Engineer: What is the target, and where is the site?

Analyst: It is a glutaredoxin-dependent arsenate reductase from Gammaproteobacteria. The site is mostly helical, with some loops, and mixes hydrophobic and acidic side chains. Nothing here is measured: the structures and every effect come from computer prediction.

Engineer: The target sequence is: MWTIYYNGDCSKSRAAREFLISNGIEFTTVNYLEGMLTADDIQALYTLIGGDLDAMVRTGEDEFKVIEGSWHSLSAPEKFIFIAENPRVLQRPIVSNGKKAVIARPTADLIAALID

The starting binder, a nanobody numbered sequentially rather than by an antibody scheme, is: QVQLVETGGGLVQTGGSLRLSCKASGRTSSVYIYGWFRQAPGKERDFVAKIIVVIGLTTYADSVKGRFTISRDNASNMVYLLMNNLKPEDTAVYYCAATERFLVLADRVEDYDYWGQGTQVTVSS

Modelled complex:
Amino acid sequence: MWTIYYNGDCSKSRAAREFLISNGIEFTTVNYLEGMLTADDIQALYTLIGGDLDAMVRTGEDEFKVIEGSWHSLSAPEKFIFIAENPRVLQRPIVSNGKKAVIARPTADLIAALID
Amino acid sequence: QVQLVETGGGLVQTGGSLRLSCKASGRTSSVYIYGWFRQAPGKERDFVAKIIVVIGLTTYADSVKGRFTISRDNASNMVYLLMNNLKPEDTAVYYCAATERFLVLADRVEDYDYWGQGTQVTVSS
């Protein structure tokens, strides 16, 4: 089952959603700023993306700037909790086919890697 | 559950110093942030300072920057507020607070889950 982790105010999120629709892909939308993703949900995304937590954060967000000097001293479980509790820091959009996920930046064309 | 007990309040003259203590007990290993708030007569409970446990980072309300210092002793689960150069406007009931959430912008009363009973600080002119 395909899932998009989505922010409607983000042009990249809208482009990723349009890519899925235009390719006839059925998907579930997660509005991650409106609903709580758990630390376990963030860990699952981390695994599906291939294990790069640094790629999963938006370093320009105020919440990230608070801890940026300590980011590399946090354990992976602590980083999952941090992202779950401060969801504006999560990089978006994320698209998953259930087996793999991509961060669809700078372009939605990266979603093509999940097809087939 | 986390229990918090404040001590160290009292009467002090303008320009004086006081150190408040907060003993944390119970499931303290799950606490991410300790904070101090204060409530002056007729006013709302306002943020004073916080410490983010896992990284030791401290932040302060503008009105107390440079005068107050929050600190924590890991071994004893004590949280302190050292208050220097006290002014009459610092007169308030001071509350220790804690949250199990890693909410790094936690400056509001509703961001904290556990509260102490408060300790009175009175700064005389």
């Amino acid at each position: 089952m395909w899932t998009i982790y989505y922010n409607g105010d983000c042009s990249k999120s809208r482009a990723a959603r349009e890519f899925l629709i235009s390719n006839g892909i059925e998907f579930t939308t997660v509005n991650y700023l409106e609903g709580m993703l758990t630390a376990d949900d963030i860990q699952a995304l981390y695994t599906l993306i291939g294990g790069d937590l640094d790629a999963m954060v938006r370093t320009g967000e105020d919440e990230f700037k608070v801890i940026e000097g300590s980011w590399h001293s946090l354990s992976a479980p602590e980083k999952f909790i941090f992202i779950a509790e401060n969801p504006r820091v999560l990089q978006r959009p994320i698209v998953s086919n259930g087996k793999k996920a991509v961060i669809a930046r700078p372009t939605a064309d990266l979603i093509a890697a999940l097809i087939d | 559950q986390v229990q918090l007990v404040e001590t160290g309040g009292g009467l002090v003259q303008t320009g004086g110093s006081l150190r408040l203590s907060c003993k944390a007990s119970g499931r303290t290993s799950s606490v991410y942030i300790y904070g101090w708030f204060r409530q002056a007569p007729g006013k709302e409970r306002d943020f004073v300072a916080k410490i983010i446990v896992v990284i030791g980072l401290t932040t302060y309300a503008d009105s107390v920057k440079g005068r107050f210092t929050i600190s924590r002793d890991n071994a004893s689960n004590m949280v302190y507020l050292l208050m220097n150069n006290l002014k009459p406007e610092d007169t308030a009931v001071y509350y220790c607070a804690a949250t199990e959430r890693f909410l790094v912008l936690a400056d509001r009363v509703e961001d904290y889950d556990y509260w102490g009973q408060g300790t009175q600080v009175t700064v005389s002119s």

The first candidate is Leu103→Arg in the binder's CDR3, where leucine only grazes the target's Glu85 and Asn86. What happens?

Analyst: Predicted affinity rises. Arg103 rests against Glu85, and the binder's Arg101 gains a salt bridge to that glutamate. Positive charge probably suits this acidic spot. This design becomes the parent, the best so far, on which new mutations are made.

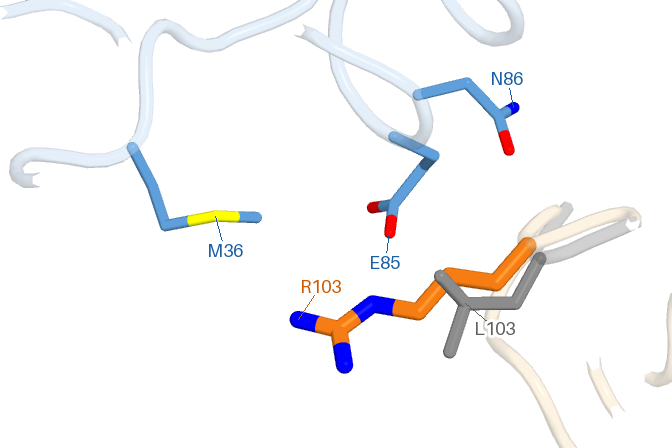
Leu103→Arg beside Met36, Glu85 and Asn86, with the old side chain gray, the new one orange and target residues blue. The close-ups each come from a single predicted structure, whose polar contacts are dashed; the discussion ignores those that don't recur across predictions.

Engineer: Next come Tyr32→Phe in CDR1, Ile52→Trp in CDR2 and Phe102→Trp in CDR3. On the target, Tyr32 touches Ile81 and Ile52 brushes Val66. Phe102 lies against Ile81, Phe82 and Glu85, with a backbone hydrogen bond to Asn86.

Analyst: Together they are predicted to weaken binding sharply, and no reliable complex emerges. The tryptophans may be too bulky, but no single mutation can be blamed.

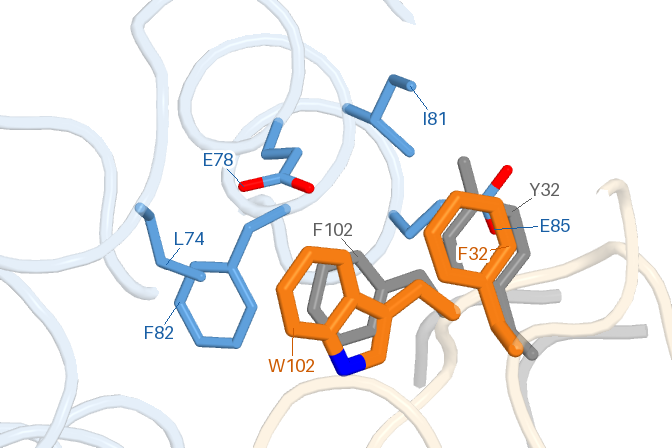
Phe102→Trp and Tyr32→Phe near the target's Leu74, Ile81, Phe82 and Glu85.

Engineer: What about Tyr32→His, Val54→Asn and Arg103→Phe? The old residues contact the target's Ile81, Leu74 and Glu85, respectively.

Analyst: Predicted affinity falls. Asn54, in CDR2, hydrogen-bonds to Glu78, but His32 only skims Ile81, and Phe103 hardly reaches Glu85 and Asn86. Lost packing and charge may outweigh the new bond, though the effects cannot be separated.

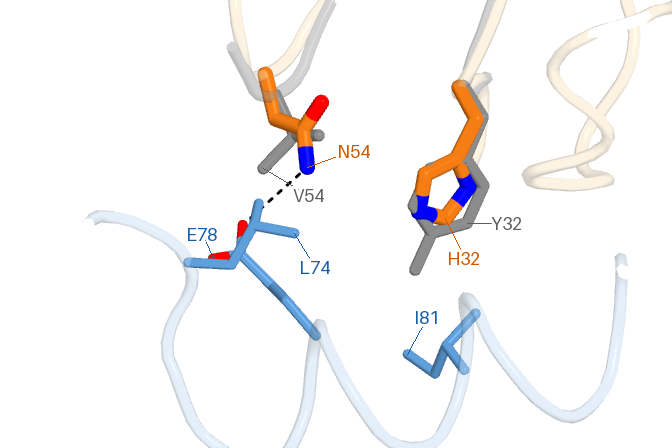
Val54→Asn and Tyr32→His with the target's Leu74, Glu78 and Ile81.

Engineer: Take Tyr32→Val, Phe102→Tyr and Arg103→Gln. That changes the binder's contacts with Ile81, Phe82 and Glu85.

Analyst: Predicted affinity falls steeply, leaving no trustworthy placement for the nanobody. A smaller side chain, an added hydroxyl and a lost charge could each contribute. The parent stays.

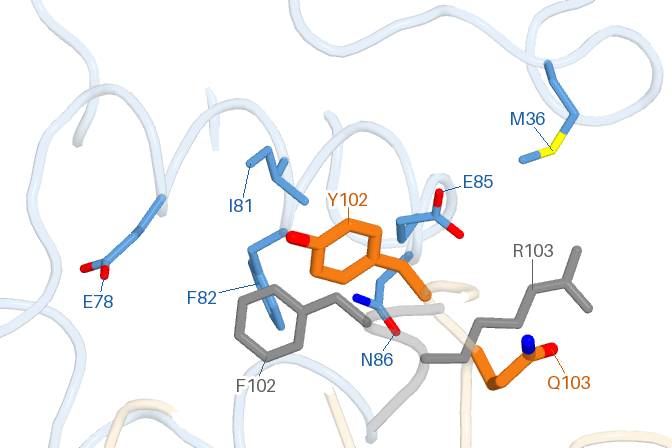
Phe102→Tyr and Arg103→Gln, laid onto the parent's pose near the target's Ile81, Phe82, Glu85 and Asn86.

Engineer: And Tyr32→Glu, Phe102→Val and Val104→Pro? The first two positions share the target's Ile81. Val104, in CDR3, sits against Glu63, Val66 and Phe82, and its backbone hydrogen-bonds to Asn86.

Analyst: This candidate is predicted to weaken binding greatly, and its position is unresolved. It brings negative charge to an acidic site, removes aromatic rings and constrains the backbone with proline; any of these might be responsible.

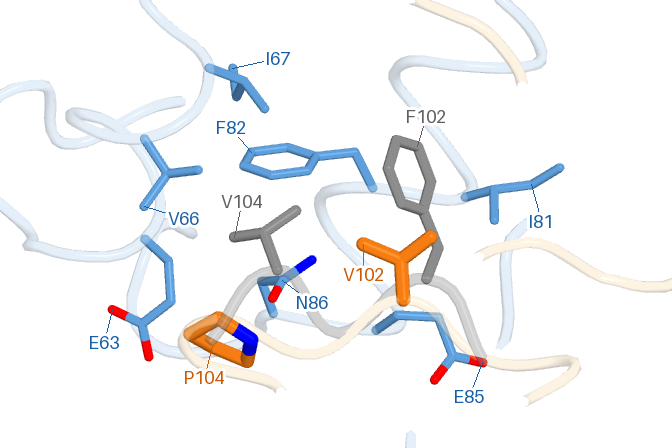
Phe102→Val and Val104→Pro, laid onto the parent's pose by the target's Glu63, Val66, Ile81 and Phe82.

Engineer: What does Phe102→Gln do alone, replacing the ring that covers the target's Ile81, Phe82 and Glu85?

Analyst: It is enough for a large fall in predicted affinity, with no dependable binding arrangement. A flexible, polar side chain is probably a poor substitute for a flat hydrophobic face against Ile81 and Phe82.

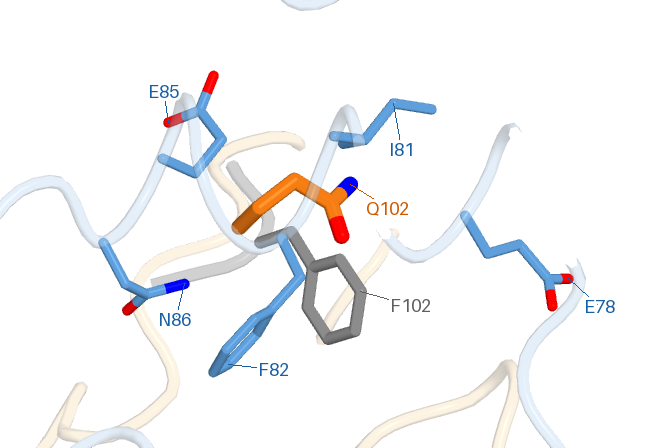
Phe102→Gln, laid onto the parent's pose beside the target's Ile81, Phe82 and Glu85.

Engineer: And Phe102→Asn, a shorter amide in place of the same ring?

Analyst: That too is predicted to weaken binding severely, and the complex is again uncertain. Both amides fare badly, which suggests that this patch needs nonpolar cover.

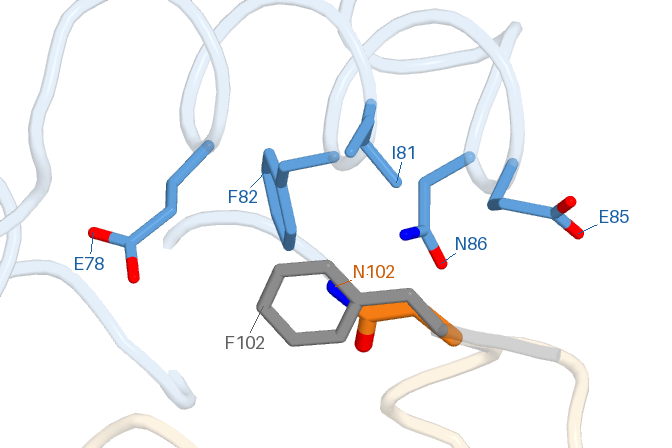
Phe102→Asn with the target's Ile81, Phe82, Glu85 and Asn86.

Engineer: Val104→Leu enlarges the residue that meets the target's Glu63, Val66 and Phe82 and bonds to Asn86. How does it fare?

Analyst: Predicted affinity drops a long way. Leucine keeps Val66 and Phe82 and reaches Ile67, but loses Glu63 and the backbone hydrogen bond. Both residues are hydrophobic, so size or shape is the likely problem.

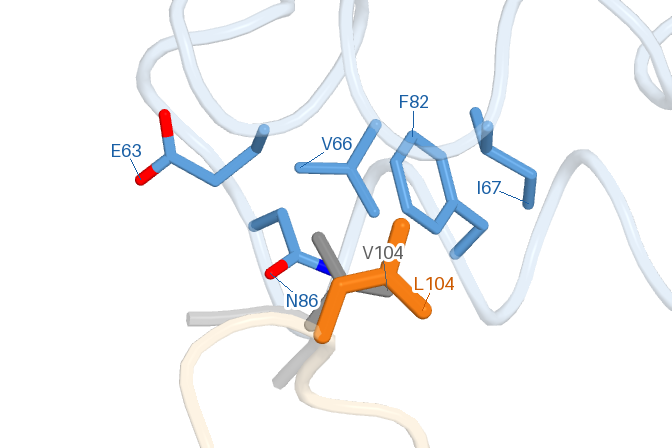
Val104→Leu among the target's Glu63, Val66, Ile67, Phe82 and Asn86.

Engineer: Next door in CDR3, Leu105 leans on the target's Glu63. What about Leu105→Ile?

Analyst: Predicted affinity is essentially unchanged. Isoleucine keeps Glu63 and adds Asp62 to no clear benefit, so the branching seems to matter little here. The parent keeps leucine.

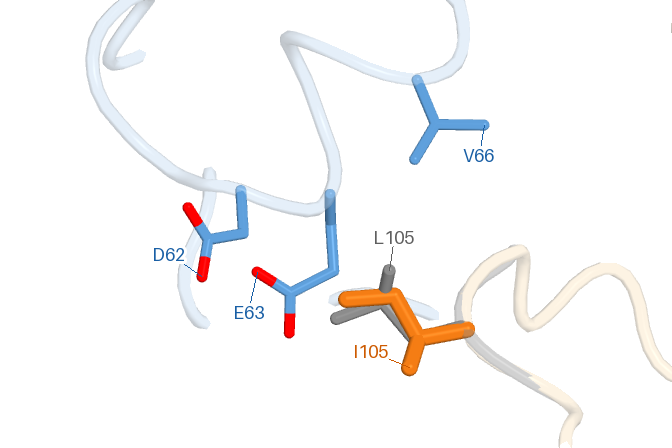
Leu105→Ile near the target's Asp62, Glu63 and Val66.

Engineer: In CDR2, Leu57 rests on the target's Val66. The candidate is Leu57→Val.

Analyst: It is predicted to strengthen binding. Valine makes only light contact with Val66 and Ser70, so the contacts do not explain the gain; perhaps a smaller residue lets the loop settle. This becomes the parent, carrying Arg103 and Val57.

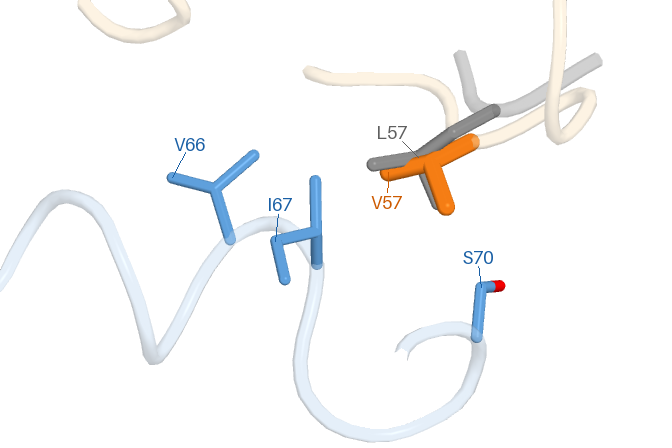
Leu57→Val beside the target's Val66, Ile67 and Ser70.

Engineer: Also in CDR2, Ile55 now contacts the target's Ile67, Ser70 and Leu74. What does Ile55→Leu do?

Analyst: Predicted affinity holds about level. Leucine meets the same residues, and the binder's Phe102 picks up Leu74. Either aliphatic shape apparently suits this largely nonpolar surface, and the mutation is not carried forward.

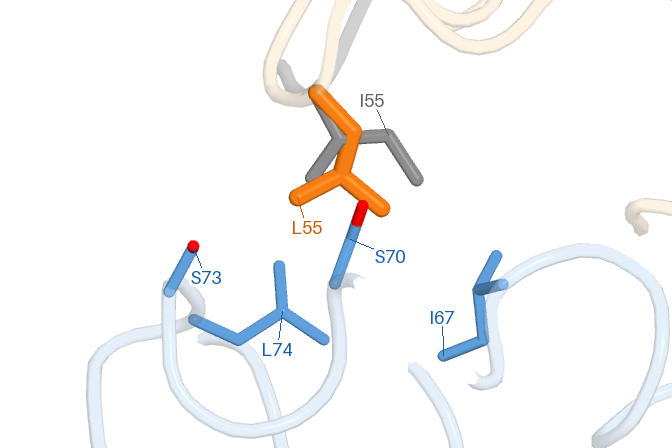
Ile55→Leu with the target's Ile67, Ser70, Ser73 and Leu74.

Engineer: Val104→Met puts a longer, flexible chain where valine meets the target's Glu63, Val66 and Phe82. What follows?

Analyst: A steep fall in predicted affinity. Methionine retains those contacts and the backbone bond to Asn86, and adds Ile67, so lost contacts cannot explain it. Taken with leucine, it suggests a space best filled by something compact.

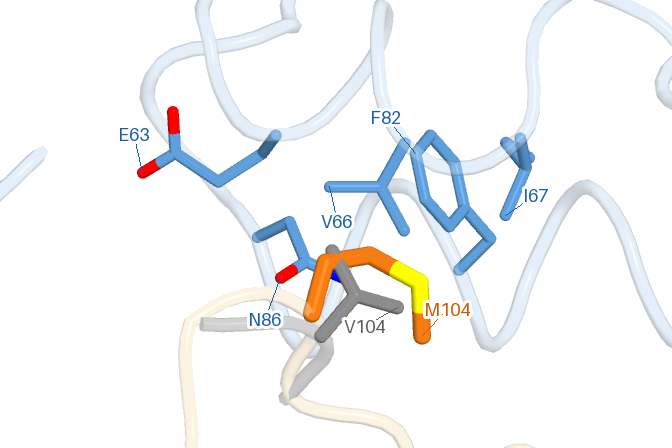
Val104→Met among the target's Glu63, Val66, Ile67, Phe82 and Asn86.

Engineer: How about Leu105→His, where leucine touches the target's Glu63?

Analyst: This one is predicted to weaken binding. Histidine still touches Glu63, so the contacts offer no explanation. Since isoleucine is tolerated, the position may prefer an aliphatic chain to a polar ring, even beside an acid.

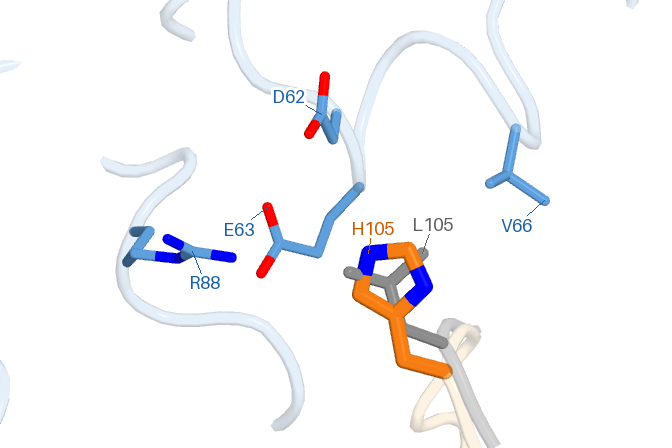
Leu105→His near the target's Asp62, Glu63, Val66 and Arg88.

Engineer: Now Phe102→Tyr by itself, adding a hydroxyl to the ring against the target's Ile81, Phe82 and Glu85.

Analyst: Predicted affinity falls, though less than with the amides. Tyrosine preserves those contacts and the backbone bond to Asn86, but the binder's Val54 loses Leu74. The ring probably does much of the same work, while the hydroxyl may disturb nearby packing.

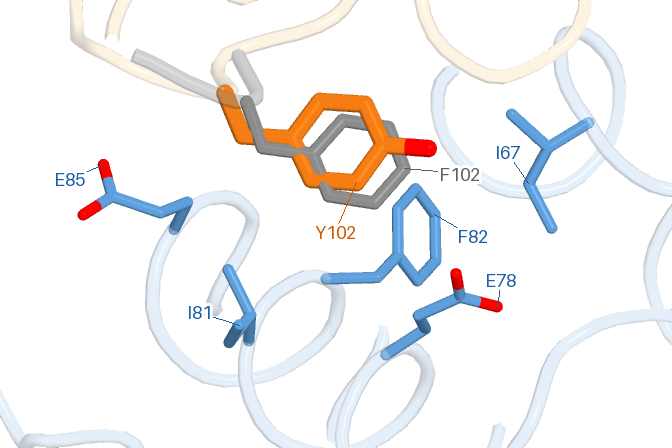
Phe102→Tyr with the target's Ile67, Glu78, Ile81, Phe82 and Glu85.

Engineer: Arg101, in CDR3, lies along the target's Glu85 and forms a salt bridge with it. What about Arg101→Asn?

Analyst: The mutation is predicted to weaken binding. Asparagine scarcely reaches Glu85, and the salt bridge is gone. Arginine's length and charge probably both help.

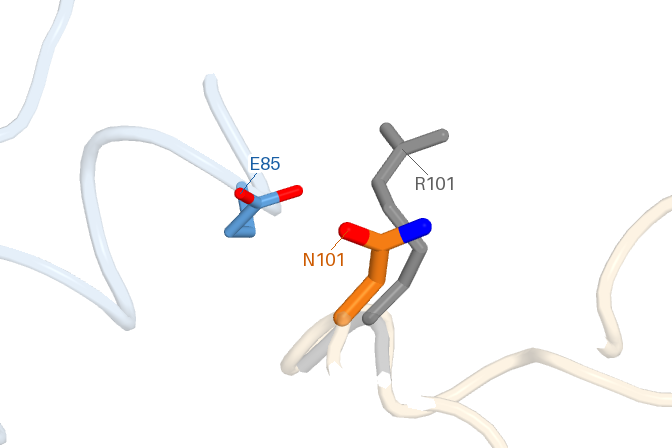
Arg101→Asn beside the target's Glu85.

Engineer: And Val104→His, at the valine seated against the target's Glu63, Val66 and Phe82?

Analyst: Predicted affinity plunges, and the nanobody cannot be placed with confidence. Histidine is larger and more polar than valine, which fits the inference of a tight, mostly hydrophobic space.

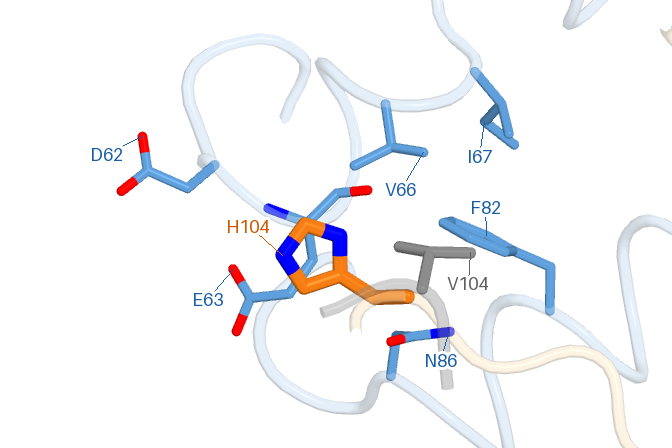
Val104→His near the target's Glu63, Val66, Ile67, Phe82 and Asn86.

Engineer: Phe102→Pro changes both the ring on the target's Ile81, Phe82 and Glu85 and the backbone that bonds to Asn86. The result?

Analyst: It is predicted to weaken binding drastically, with no credible docked structure. Proline is likely too small to cover the patch and may also distort the loop.

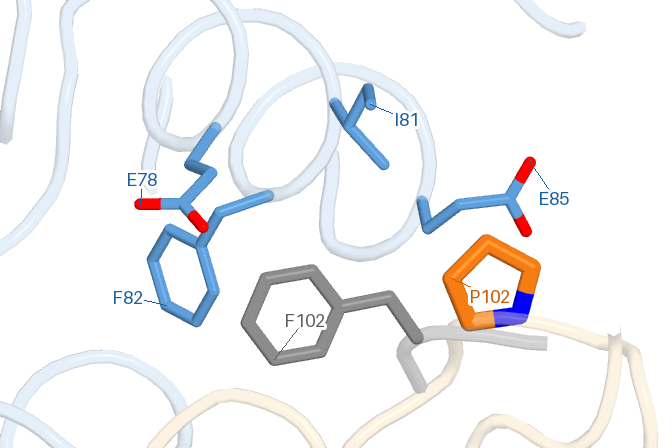
Phe102→Pro with the target's Glu78, Ile81, Phe82 and Glu85.

Engineer: Consider Val54→Leu in CDR2 with Thr99→Leu and Asp107→Tyr in CDR3. Val54 touches the target's Leu74; the other two make no consistent contact.

Analyst: Predicted affinity rises, and all three mutations are kept. Leu54 now lies against Glu78, Tyr107 brushes Val66, and Leu99 still has no stable partner on the target. The binder's Phe102 also gains Leu74, and its Leu105 gains Asp62. Closer packing or one less negative charge near an acidic site could help, but no mutation can be credited individually.

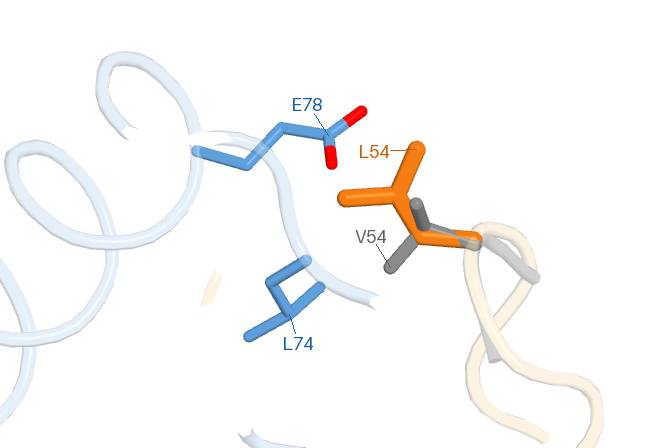
Val54→Leu beside the target's Leu74 and Glu78.

Engineer: Which design is best overall?

Analyst: That last candidate, combining Val54→Leu, Leu57→Val, Thr99→Leu, Leu103→Arg and Asp107→Tyr. Its predicted affinity is far above the starting design's, and its modelled interface is confident, though real binding is unknown.

Its sequence is: QVQLVETGGGLVQTGGSLRLSCKASGRTSSVYIYGWFRQAPGKERDFVAKIIVLIGVTTYADSVKGRFTISRDNASNMVYLLMNNLKPEDTAVYYCAALERFRVLAYRVEDYDYWGQGTQVTVSS

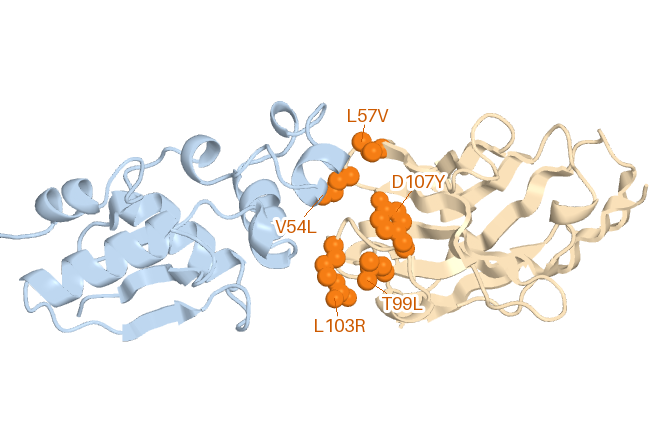
The whole final complex, with the target pale blue, the binder pale orange and side chains that differ from the start as orange spheres.

Engineer: So what does this target want from a binder?

Analyst: The predictions favor a closely fitted hydrophobic core in CDR3. That means phenylalanine at binder position 102, against the target's Leu74, Ile81, Phe82 and Glu85, and compact valine at 104, against Glu63, Val66 and Phe82. Both backbones hydrogen-bond to Asn86. Beside them, arginines at 101 and 103 are favored near Glu85, with 101 forming the salt bridge.

Around that core, the predictions favor aliphatic residues: leucine or isoleucine at 55 and 105, and valine over leucine at 57. Leu54, Leu99 and Tyr107 are supported only as a set. Tyr32 changes only alongside other mutations, so its own role stays open.

They argue against amides, proline or even tyrosine at 102, larger side chains at 104, histidine at 105 and giving up the arginine at 101. An extra contact is not enough to raise predicted affinity; the side chain's size and chemistry apparently have to suit the spot.